# Fitting an antibody to the strands of YabP

A protein surface built from β-strands poses a mixed chemical problem. Exposed backbone needs hydrogen-bond partners, nonpolar side chains favor cover, and charged groups give up their water only at a price. The site studied here, on the sporulation protein YabP from Eubacteriales, presented all three to an antibody Fv.

Target sequence: MFNLDIKDDSVSITGITSVGDVNDKTVSVKLKDRSLLVSGSNLSVTKLDVEQGTLFATGKVSQVKFGAGKGAEGFLKKLVK

Starting Fv: VH: QVQLVESGGGLVKPGGSLRLSCAASGFTFSDYSMSWVRQAPGKGLEWVGRIKTKANSYTTDYAAPVKGRFTFSRDDSKNTLYLQMSSLKTEDTALYYCTTDPSSLYLDKGEFQYWGQGTLVTVSS VL: DIQMTQSPSSLSASVGDRVTITCRASQSDIGGVNWYQQKPGKAPKFLIYAQHFLIGGVPSRFRGSGSGTDFTLTISSLQPEDFATYYCQQISRKTRTFGQGTKVEIK

The predicted pose of the binder on its target:
Amino acid sequence: MFNLDIKDDSVSITGITSVGDVNDKTVSVKLKDRSLLVSGSNLSVTKLDVEQGTLFATGKVSQVKFGAGKGAEGFLKKLVK
Amino acid sequence: QVQLVESGGGLVKPGGSLRLSCAASGFTFSDYSMSWVRQAPGKGLEWVGRIKTKANSYTTDYAAPVKGRFTFSRDDSKNTLYLQMSSLKTEDTALYYCTTDPSSLYLDKGEFQYWGQGTLVTVSS
Amino acid sequence: DIQMTQSPSSLSASVGDRVTITCRASQSDIGGVNWYQQKPGKAPKFLIYAQHFLIGGVPSRFRGSGSGTDFTLTISSLQPEDFATYYCQQISRKTRTFGQGTKVEIK
């Protein structure tokens, strides 16, 4: 189970199984059965707990993309393109 | 000033027991999950296990080679972490470090993981 | 159990060189990969949390990257104080596993 909470200047994600690429424009994570890409501006991860699977970042979110799991062909891995 | 000071190391025969202590100061010990990490002479780092906080019911996790032989405990009122070792083997010979467990991080605050200097355990006939 | 395999086991490099150390996990269901520096006679120093996040006070020439099972530590321009042994460490919900280490020596 995951949760994505977007506020005006922040984003919270729960249910993370691993963290992918992260920079000021993107935050990529894996969930149990799919991938999640958060795109925006001035994104800054300020708290991360890989054991609890939680991430908090400041910044302005402009786009959210979901993808299928690994077994759904490499489509999800291509979302970051 | 943060300090972690290990003690209780020494020479012990195979099959023996030993209790290590780690005294913490300079930070809120009760807020941190704690780990033991060991390093055999001339070898690499090996994680031994960790003990979580009171909020997580002091649950423990151990590396396979020590499971059933080592027991972690902590006394938050004394800021002290303990490692009880039993059924010691020669392959347990190592410098034992006390460290904070890297379970979470506040990335914008520049937090550090804290390590002690280690206490040497030698298991030899 | 999750195993972490570092490559190379050792390397020789000159000041100013770009150095890359790799670490491969035996399984892809790990939470993240940390990196540590250890000099002889000293406790390890934490460099990078969860493959990307530089620990405060660590020079910006250190960079971590990777996903899935393949992870790297890169030193963009090696300095004299960087000659040390480097360890990766996987973090899962219950366990931690160090790689066997990579010794970086002066050429």

Every structure and outcome below is a computer prediction, with no laboratory measurement behind it. Residues are numbered sequentially along each chain, not by an antibody convention. Binder residues carry the label VH or VL.

In the starting model, the Fv lay across two stretches of the target, around V19–V22 and V45–E51. VH CDR3 ran along the second, VL CDR2 reached both, and several basic residues surrounded target E51. Each mutant was built from and compared with the incumbent, the leading design at that point.

## 1. VH D101E + VL Y49L

VH D101, in CDR3, sat near the like charge of target E51. The framework residue VL Y49 rested against target L48 and V50 and hydrogen-bonded to their backbone. With both replacements made, predicted binding stayed put.

VH E101 still faced E51 with a negative charge, and VL L49 kept only the contact with L48. New backbone hydrogen bonds, from VH S103 to target V50 and from VL G31 to target V19, may have offset the loss. The starting design remained the incumbent.

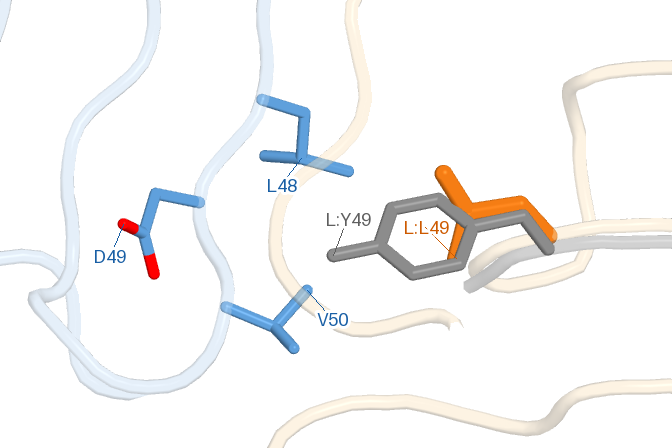
VL Y49L beside target L48, D49 and V50, with the old side chain in gray, the new one in orange and target residues in blue. Here and below, any dashes link polar atoms that lie close in one sampled model; the text follows the consensus of the predictions, so the two can differ.

## 2. VH R50K + VH Y106L

VH R50, in CDR2, formed a salt bridge with target E51, while VH Y106, in CDR3, lay against target K47 and hydrogen-bonded to it. The pair's predicted effect on binding was null.

Lysine preserved the salt bridge, and leucine still touched K47 without the hydrogen bond. Each apparently supplied enough of the original chemistry, but the mutant was not kept.

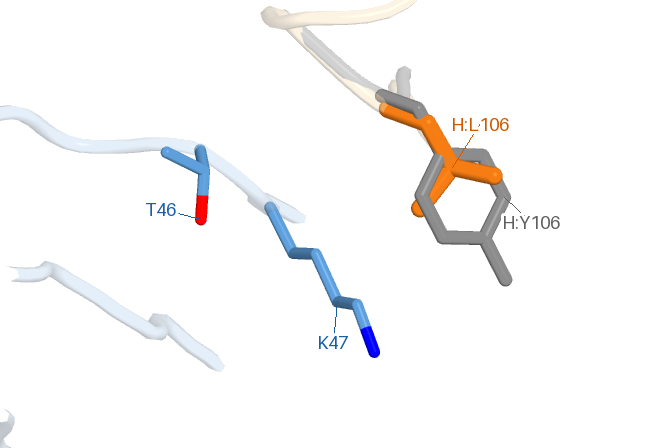
VH Y106L with target T46 and K47.

## 3. VL F53W + VL R96E

VL F53, in CDR2, covered a nonpolar patch formed by target V22, V45 and L48. VL R96, in CDR3, made a salt bridge with target E51. The binding outlook for this mutant was likely negative.

The model could not place it reliably, so any explanation is tentative. Glutamate could have repelled E51, tryptophan could have been too large for the patch, or both. Neither was retained.

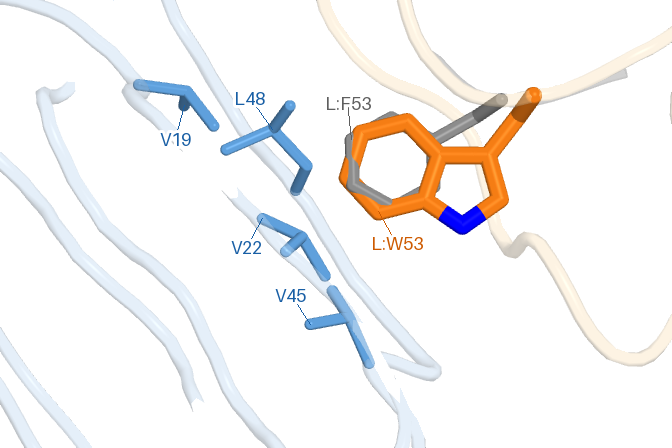
VL F53W with target V19, V22, V45 and L48.

## 4. VH Y106V

This replacement changed only the tyrosine that leaned on target K47 and hydrogen-bonded to it. With VH Y106V applied, the grip on the target was expected to persist unchanged.

Valine still reached K47. Together with the earlier leucine, this suggested that neither the ring nor its hydroxyl was essential. The incumbent stood.

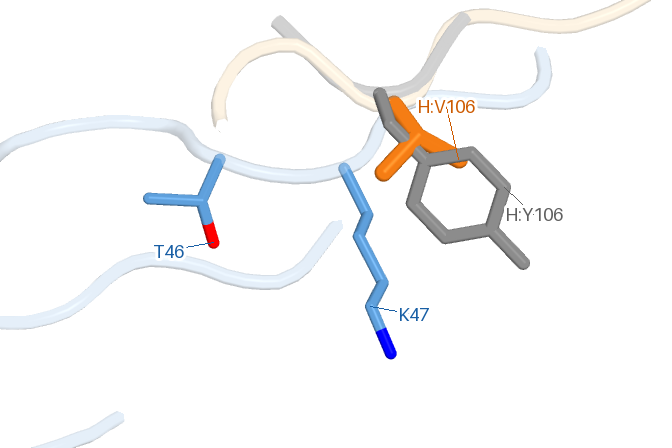
VH Y106V with target T46 and K47.

## 5. VH S103I + VL F53M

VH S103, in CDR3, only grazed target D49 and E51, while VL F53 spanned target V22, V45 and L48. Relative to the incumbent, the mutant was predicted to be a poorer binder.

Isoleucine settled against E51, but methionine retained only V45. VL H52 picked up target V22, while VH L107 lost target V45 and VH D108 lost target T46. A flexible chain may cover the patch less well than a flat ring, although a nonpolar group beside E51 could also have cost something. The pair was dropped.

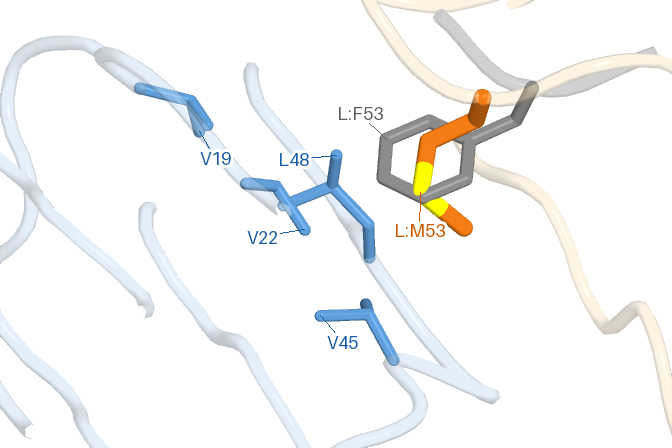
VL F53M with target V19, V22, V45 and L48.

## 6. VH S104I

VH S104, in CDR3, rested against target D49. When it became isoleucine, predicted binding held steady.

The larger side chain touched target K47 as well as D49. Both are charged, so extra hydrocarbon between them probably offered little reward. Serine stayed.

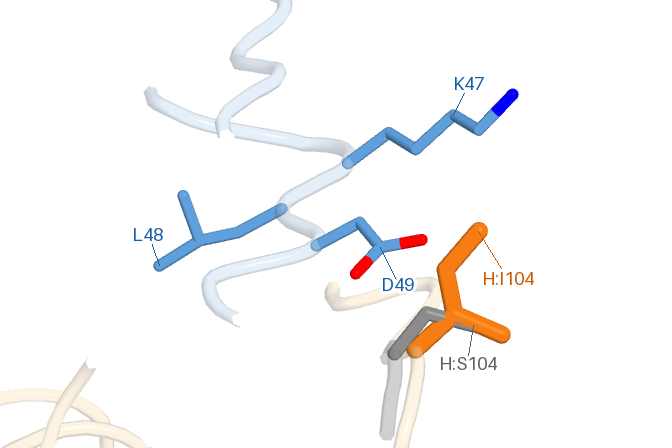
VH S104I with target K47, L48 and D49.

## 7. VH D101R

The aspartate at VH 101 still held its negative charge close to target E51. The predicted effect of arginine on binding was strongly favorable.

VH R101 formed salt bridges with target D49 and E51. The surroundings adjusted too: VL G31 gained a backbone hydrogen bond to target V19, VL H52 met target V22, and VL S67 met target G20. VH S104 left D49, and VL Y49 lost its hydrogen bond to target L48.

The likely reason was that one replacement turned repulsion into attraction, which the earlier glutamate could not do. This mutant became the incumbent.

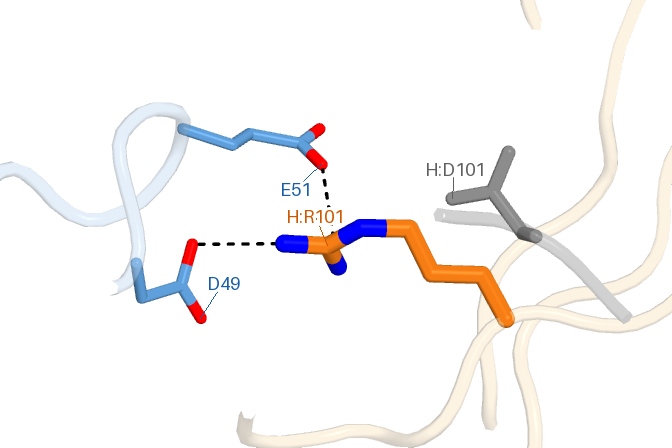
VH D101R with target D49 and E51.

## 8. VH S33W + VH E111Y

Neither VH S33, in CDR1, nor VH E111, in CDR3, had a stable contact with the target. The binding outlook for the pair was likely positive.

Tryptophan lay against target E51 and Q52, while tyrosine remained out of contact. VH S103 gained a hydrogen bond to Q52, and VL I91 reached E51. The broad ring plausibly filled unused space, but removing a negative charge may also have helped, so the credit could not be divided. Both were carried forward.

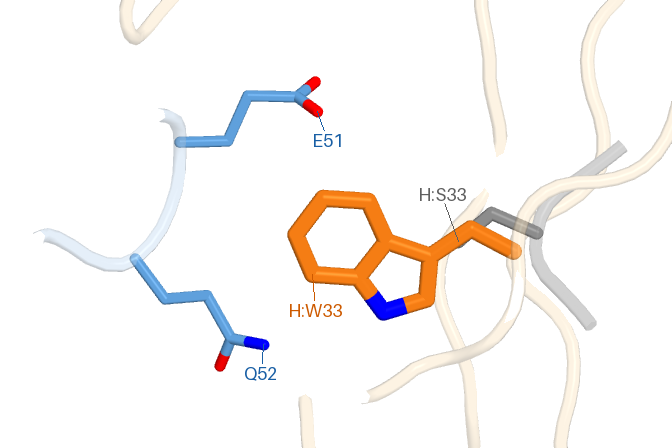
VH S33W with target E51 and Q52.

## 9. VH L105I + VH Y106D

In the incumbent, these CDR3 neighbors touched target D49 and K47, respectively. With both replacements applied, binding was expected to strengthen.

VH I105 merely brushed target K47, L48 and D49, VH D106 stayed against K47, and VH L107 lost a contact with L48. These contacts did not explain the gain. Aspartate near lysine is electrostatically reasonable, but no salt bridge appeared. Both replacements entered the incumbent.

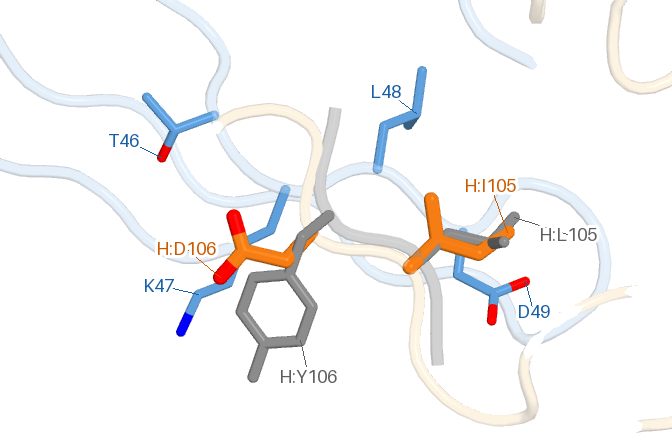
VH L105I + VH Y106D with target T46, K47, L48 and D49.

## 10. VL G31F

VL G31, in CDR1, made a backbone-to-backbone hydrogen bond with target V19. Relative to the incumbent, the phenylalanine mutant was predicted to be a much poorer binder.

The hydrogen bond survived and the ring reached target T17, V50 and E51, but VH W33 lost target Q52. The added bulk may have crowded the interface, or the loop may have needed a backbone shape that glycine adopts easily. Glycine was retained.

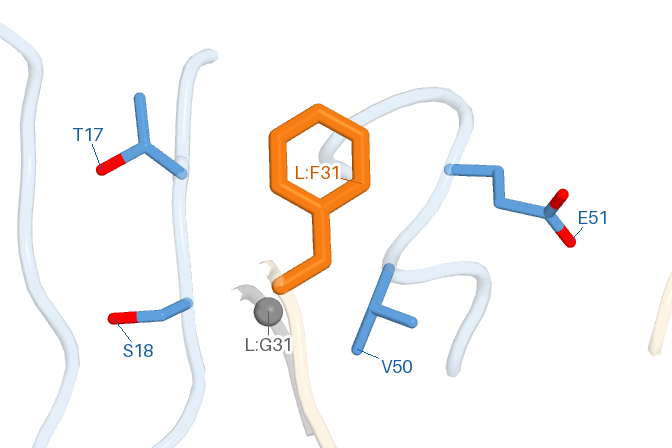
VL G31F with target T17, S18, V50 and E51.

## 11. VL G31L

The same glycine, bonded through its backbone to target V19, was next changed to leucine. With this replacement, predicted binding went down sharply.

Leucine also touched target T17, V50 and E51, but the V19 bond disappeared, along with the contacts of VL H52 with target V22 and VL S67 with target G20. Gains along target T46–V50 did not compensate, and the mutant was dropped. Since phenylalanine had kept the V19 bond and also fared badly, the shared problem was probably having a bulky side chain here.

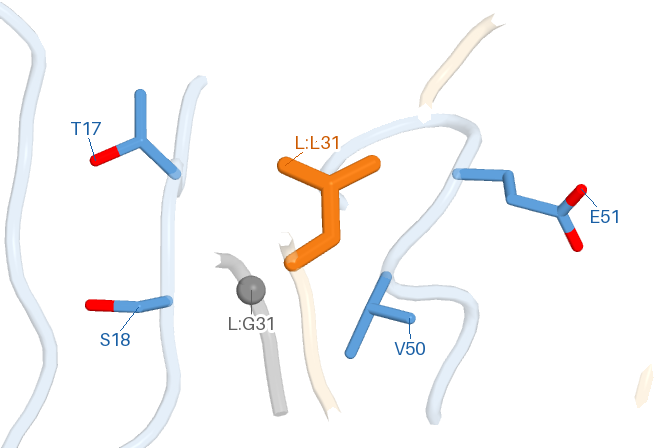
VL G31L with target T17, S18, V50 and E51.

## 12. VH D106T + VL H52W

VH D106 lay against target K47. VL H52, in CDR2, hydrogen-bonded to the backbone of target G20 and touched target V22. The pair's predicted effect on binding was negligible.

Threonine kept the K47 contact, and tryptophan, which also has a ring NH, preserved the histidine's interactions while adding target D21. Unless opposing effects canceled, the charge at VH 106 was dispensable. The incumbent was unchanged.

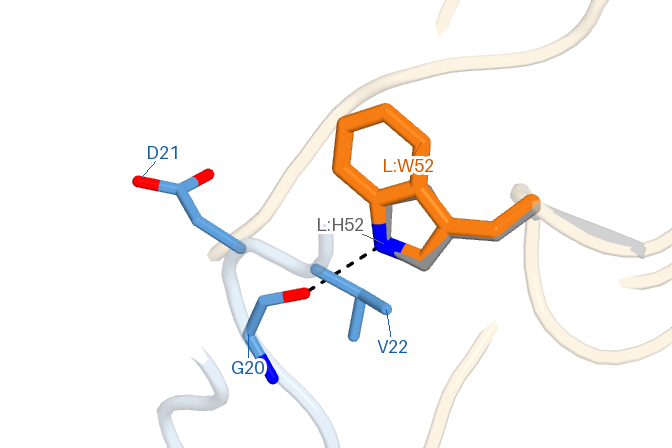
VL H52W with target G20, D21 and V22.

## 13. VH N56R + VL G32K

VH N56, in CDR2, made only glancing contact with target Q52, as did VL G32, in CDR1, with target V50. The binding outlook for this mutant was likely very negative.

No dependable bound arrangement emerged, leaving the cause uncertain. Lysine may have lacked room beside the nonpolar V50, but the arginine could not be cleared of blame. Neither was kept.

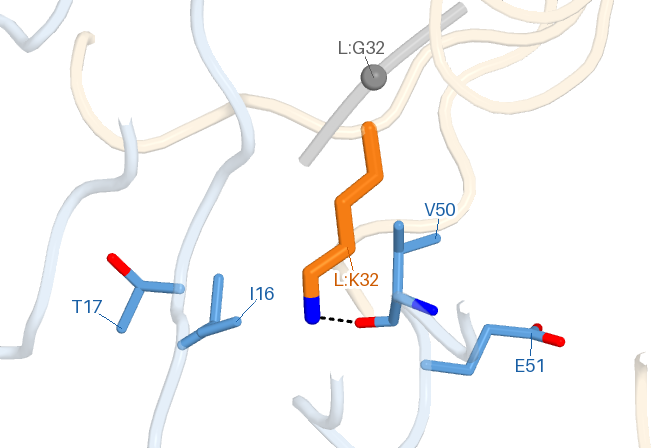
VL G32K with target I16, T17, V50 and E51.

## 14. VH R101Y + VH I105R

VH R101 bridged target D49 and E51, whereas VH I105 only skimmed target K47, L48 and D49. With both replacements applied, binding was expected to weaken greatly.

Tyrosine scarcely reached E51, and the new arginine found no lasting partner. VH W33 and VH S103 lost target Q52, and VH D108 lost target T46, although VH Y111 gained a hydrogen bond to the backbone of target L48. Losing the salt bridges was the likeliest cause, and a positive charge elsewhere in the loop was apparently no substitute. The mutant was discarded.

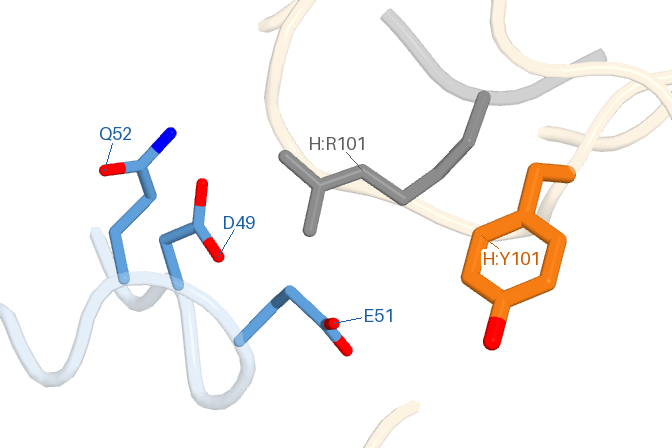
VH R101Y with target D49, E51 and Q52.

## 15. VL Y49F + VL R96N

In the incumbent, VL Y49 touched target L48 and hydrogen-bonded to the backbone of L48 and V50. VL R96 paired with target E51. The mutant was predicted to bind far more poorly than the incumbent.

Phenylalanine kept the L48 contact without the hydrogen bonds, and asparagine hardly met E51. VL F53 regained target V22. Either loss of polar bonding could have explained the outcome, and the pair was set aside.

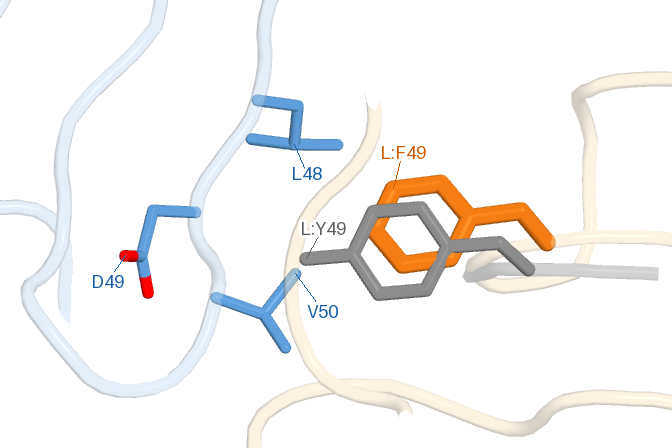
VL Y49F with target L48, D49 and V50.

## 16. VL S28K + VL F53I

VL S28, in CDR1, lightly touched target K30, and VL F53 covered target V45 and L48. With both replacements made, predicted binding fell steeply.

Lysine made no sustained contact, and isoleucine only grazed L48. VL G31, H52 and S67 also lost contacts along target V19–V22. Poorer coverage of the nonpolar patch would fit the earlier methionine result, though repulsion between the new lysine and K30 was also possible. Neither was adopted.

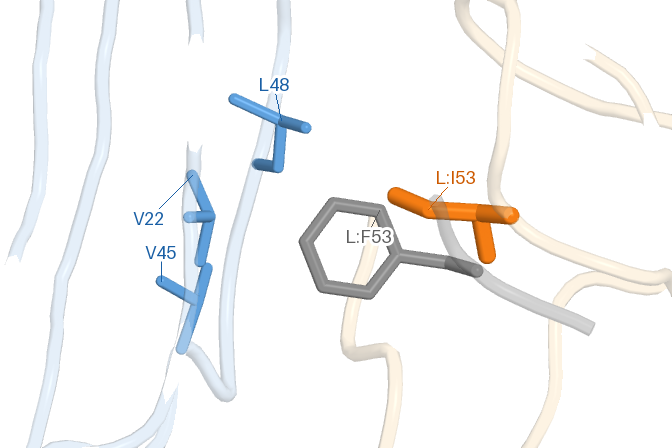
VL F53I with target V22, V45 and L48.

## 17. VL Y49F

This replacement removed just the hydroxyl through which VL Y49 bonded to the backbone of target L48 and V50. Its predicted effect on binding was strongly unfavorable.

The ring still met L48 and VL F53 reached target V22, but VH S103 lost its bond to target Q52 and VL S67 left target G20. The hydroxyl apparently helped hold this interface in register, so tyrosine stayed. Leucine had been tolerated in mutant 1, but in a different background, where new backbone bonds may have compensated.

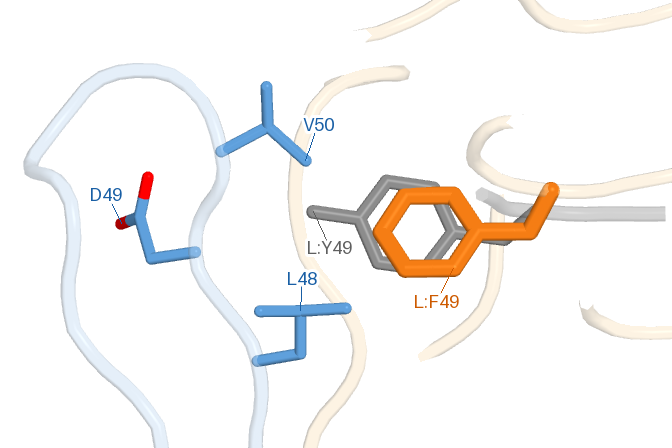
VL Y49F with target L48, D49 and V50.

## What this target wants from a binder

The overall best design was mutant 9, carrying VH S33W + D101R + L105I + Y106D + E111Y with VL unchanged. It was predicted to bind far better than the starting Fv, and its interface was modeled with confidence.

Final Fv: VH: QVQLVESGGGLVKPGGSLRLSCAASGFTFSDYWMSWVRQAPGKGLEWVGRIKTKANSYTTDYAAPVKGRFTFSRDDSKNTLYLQMSSLKTEDTALYYCTTRPSSIDLDKGYFQYWGQGTLVTVSS VL: DIQMTQSPSSLSASVGDRVTITCRASQSDIGGVNWYQQKPGKAPKFLIYAQHFLIGGVPSRFRGSGSGTDFTLTISSLQPEDFATYYCQQISRKTRTFGQGTKVEIK

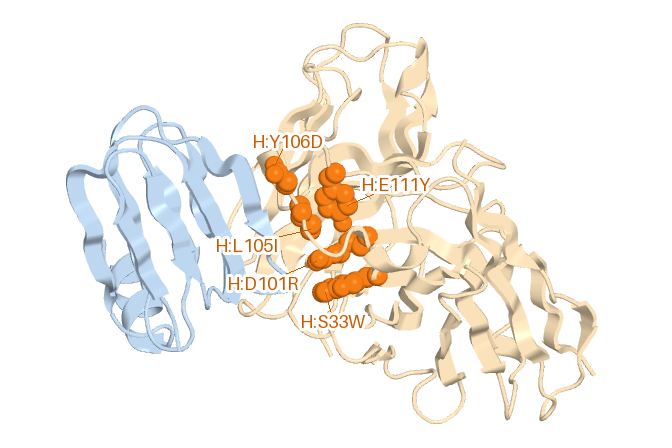
The whole final complex, with the target in pale blue, the binder in pale orange and side chains that differ from the start as orange spheres.

Above all, the predictions favored well-placed positive charge at target D49 and E51. Arginine at VH 101 gave the clearest gain, joining VH R50 and VL R96 around E51, and lysine appeared acceptable at VH 50. Tryptophan at VH 33 covered target E51 and Q52, though its benefit was seen only together with VH E111Y.

Along the strands, the models favored hydrogen bonds to the target's backbone: VL Y49 to L48 and V50, VL G31 and Q51 to V19, VL H52 to G20, and VH L107 to T46. Phenylalanine at VL 53 seemed to suit target V45 and L48, although its alternatives were never tested alone. VH 104 and 106 were more forgiving.

The predictions argued against bulk at VL 31, removing the hydroxyl of VL Y49 from the final design, and acidic or neutral replacements for the arginines facing target E51. Added contacts alone were a poor guide, since the favored residues were those that matched the local charge, bonding needs and available room.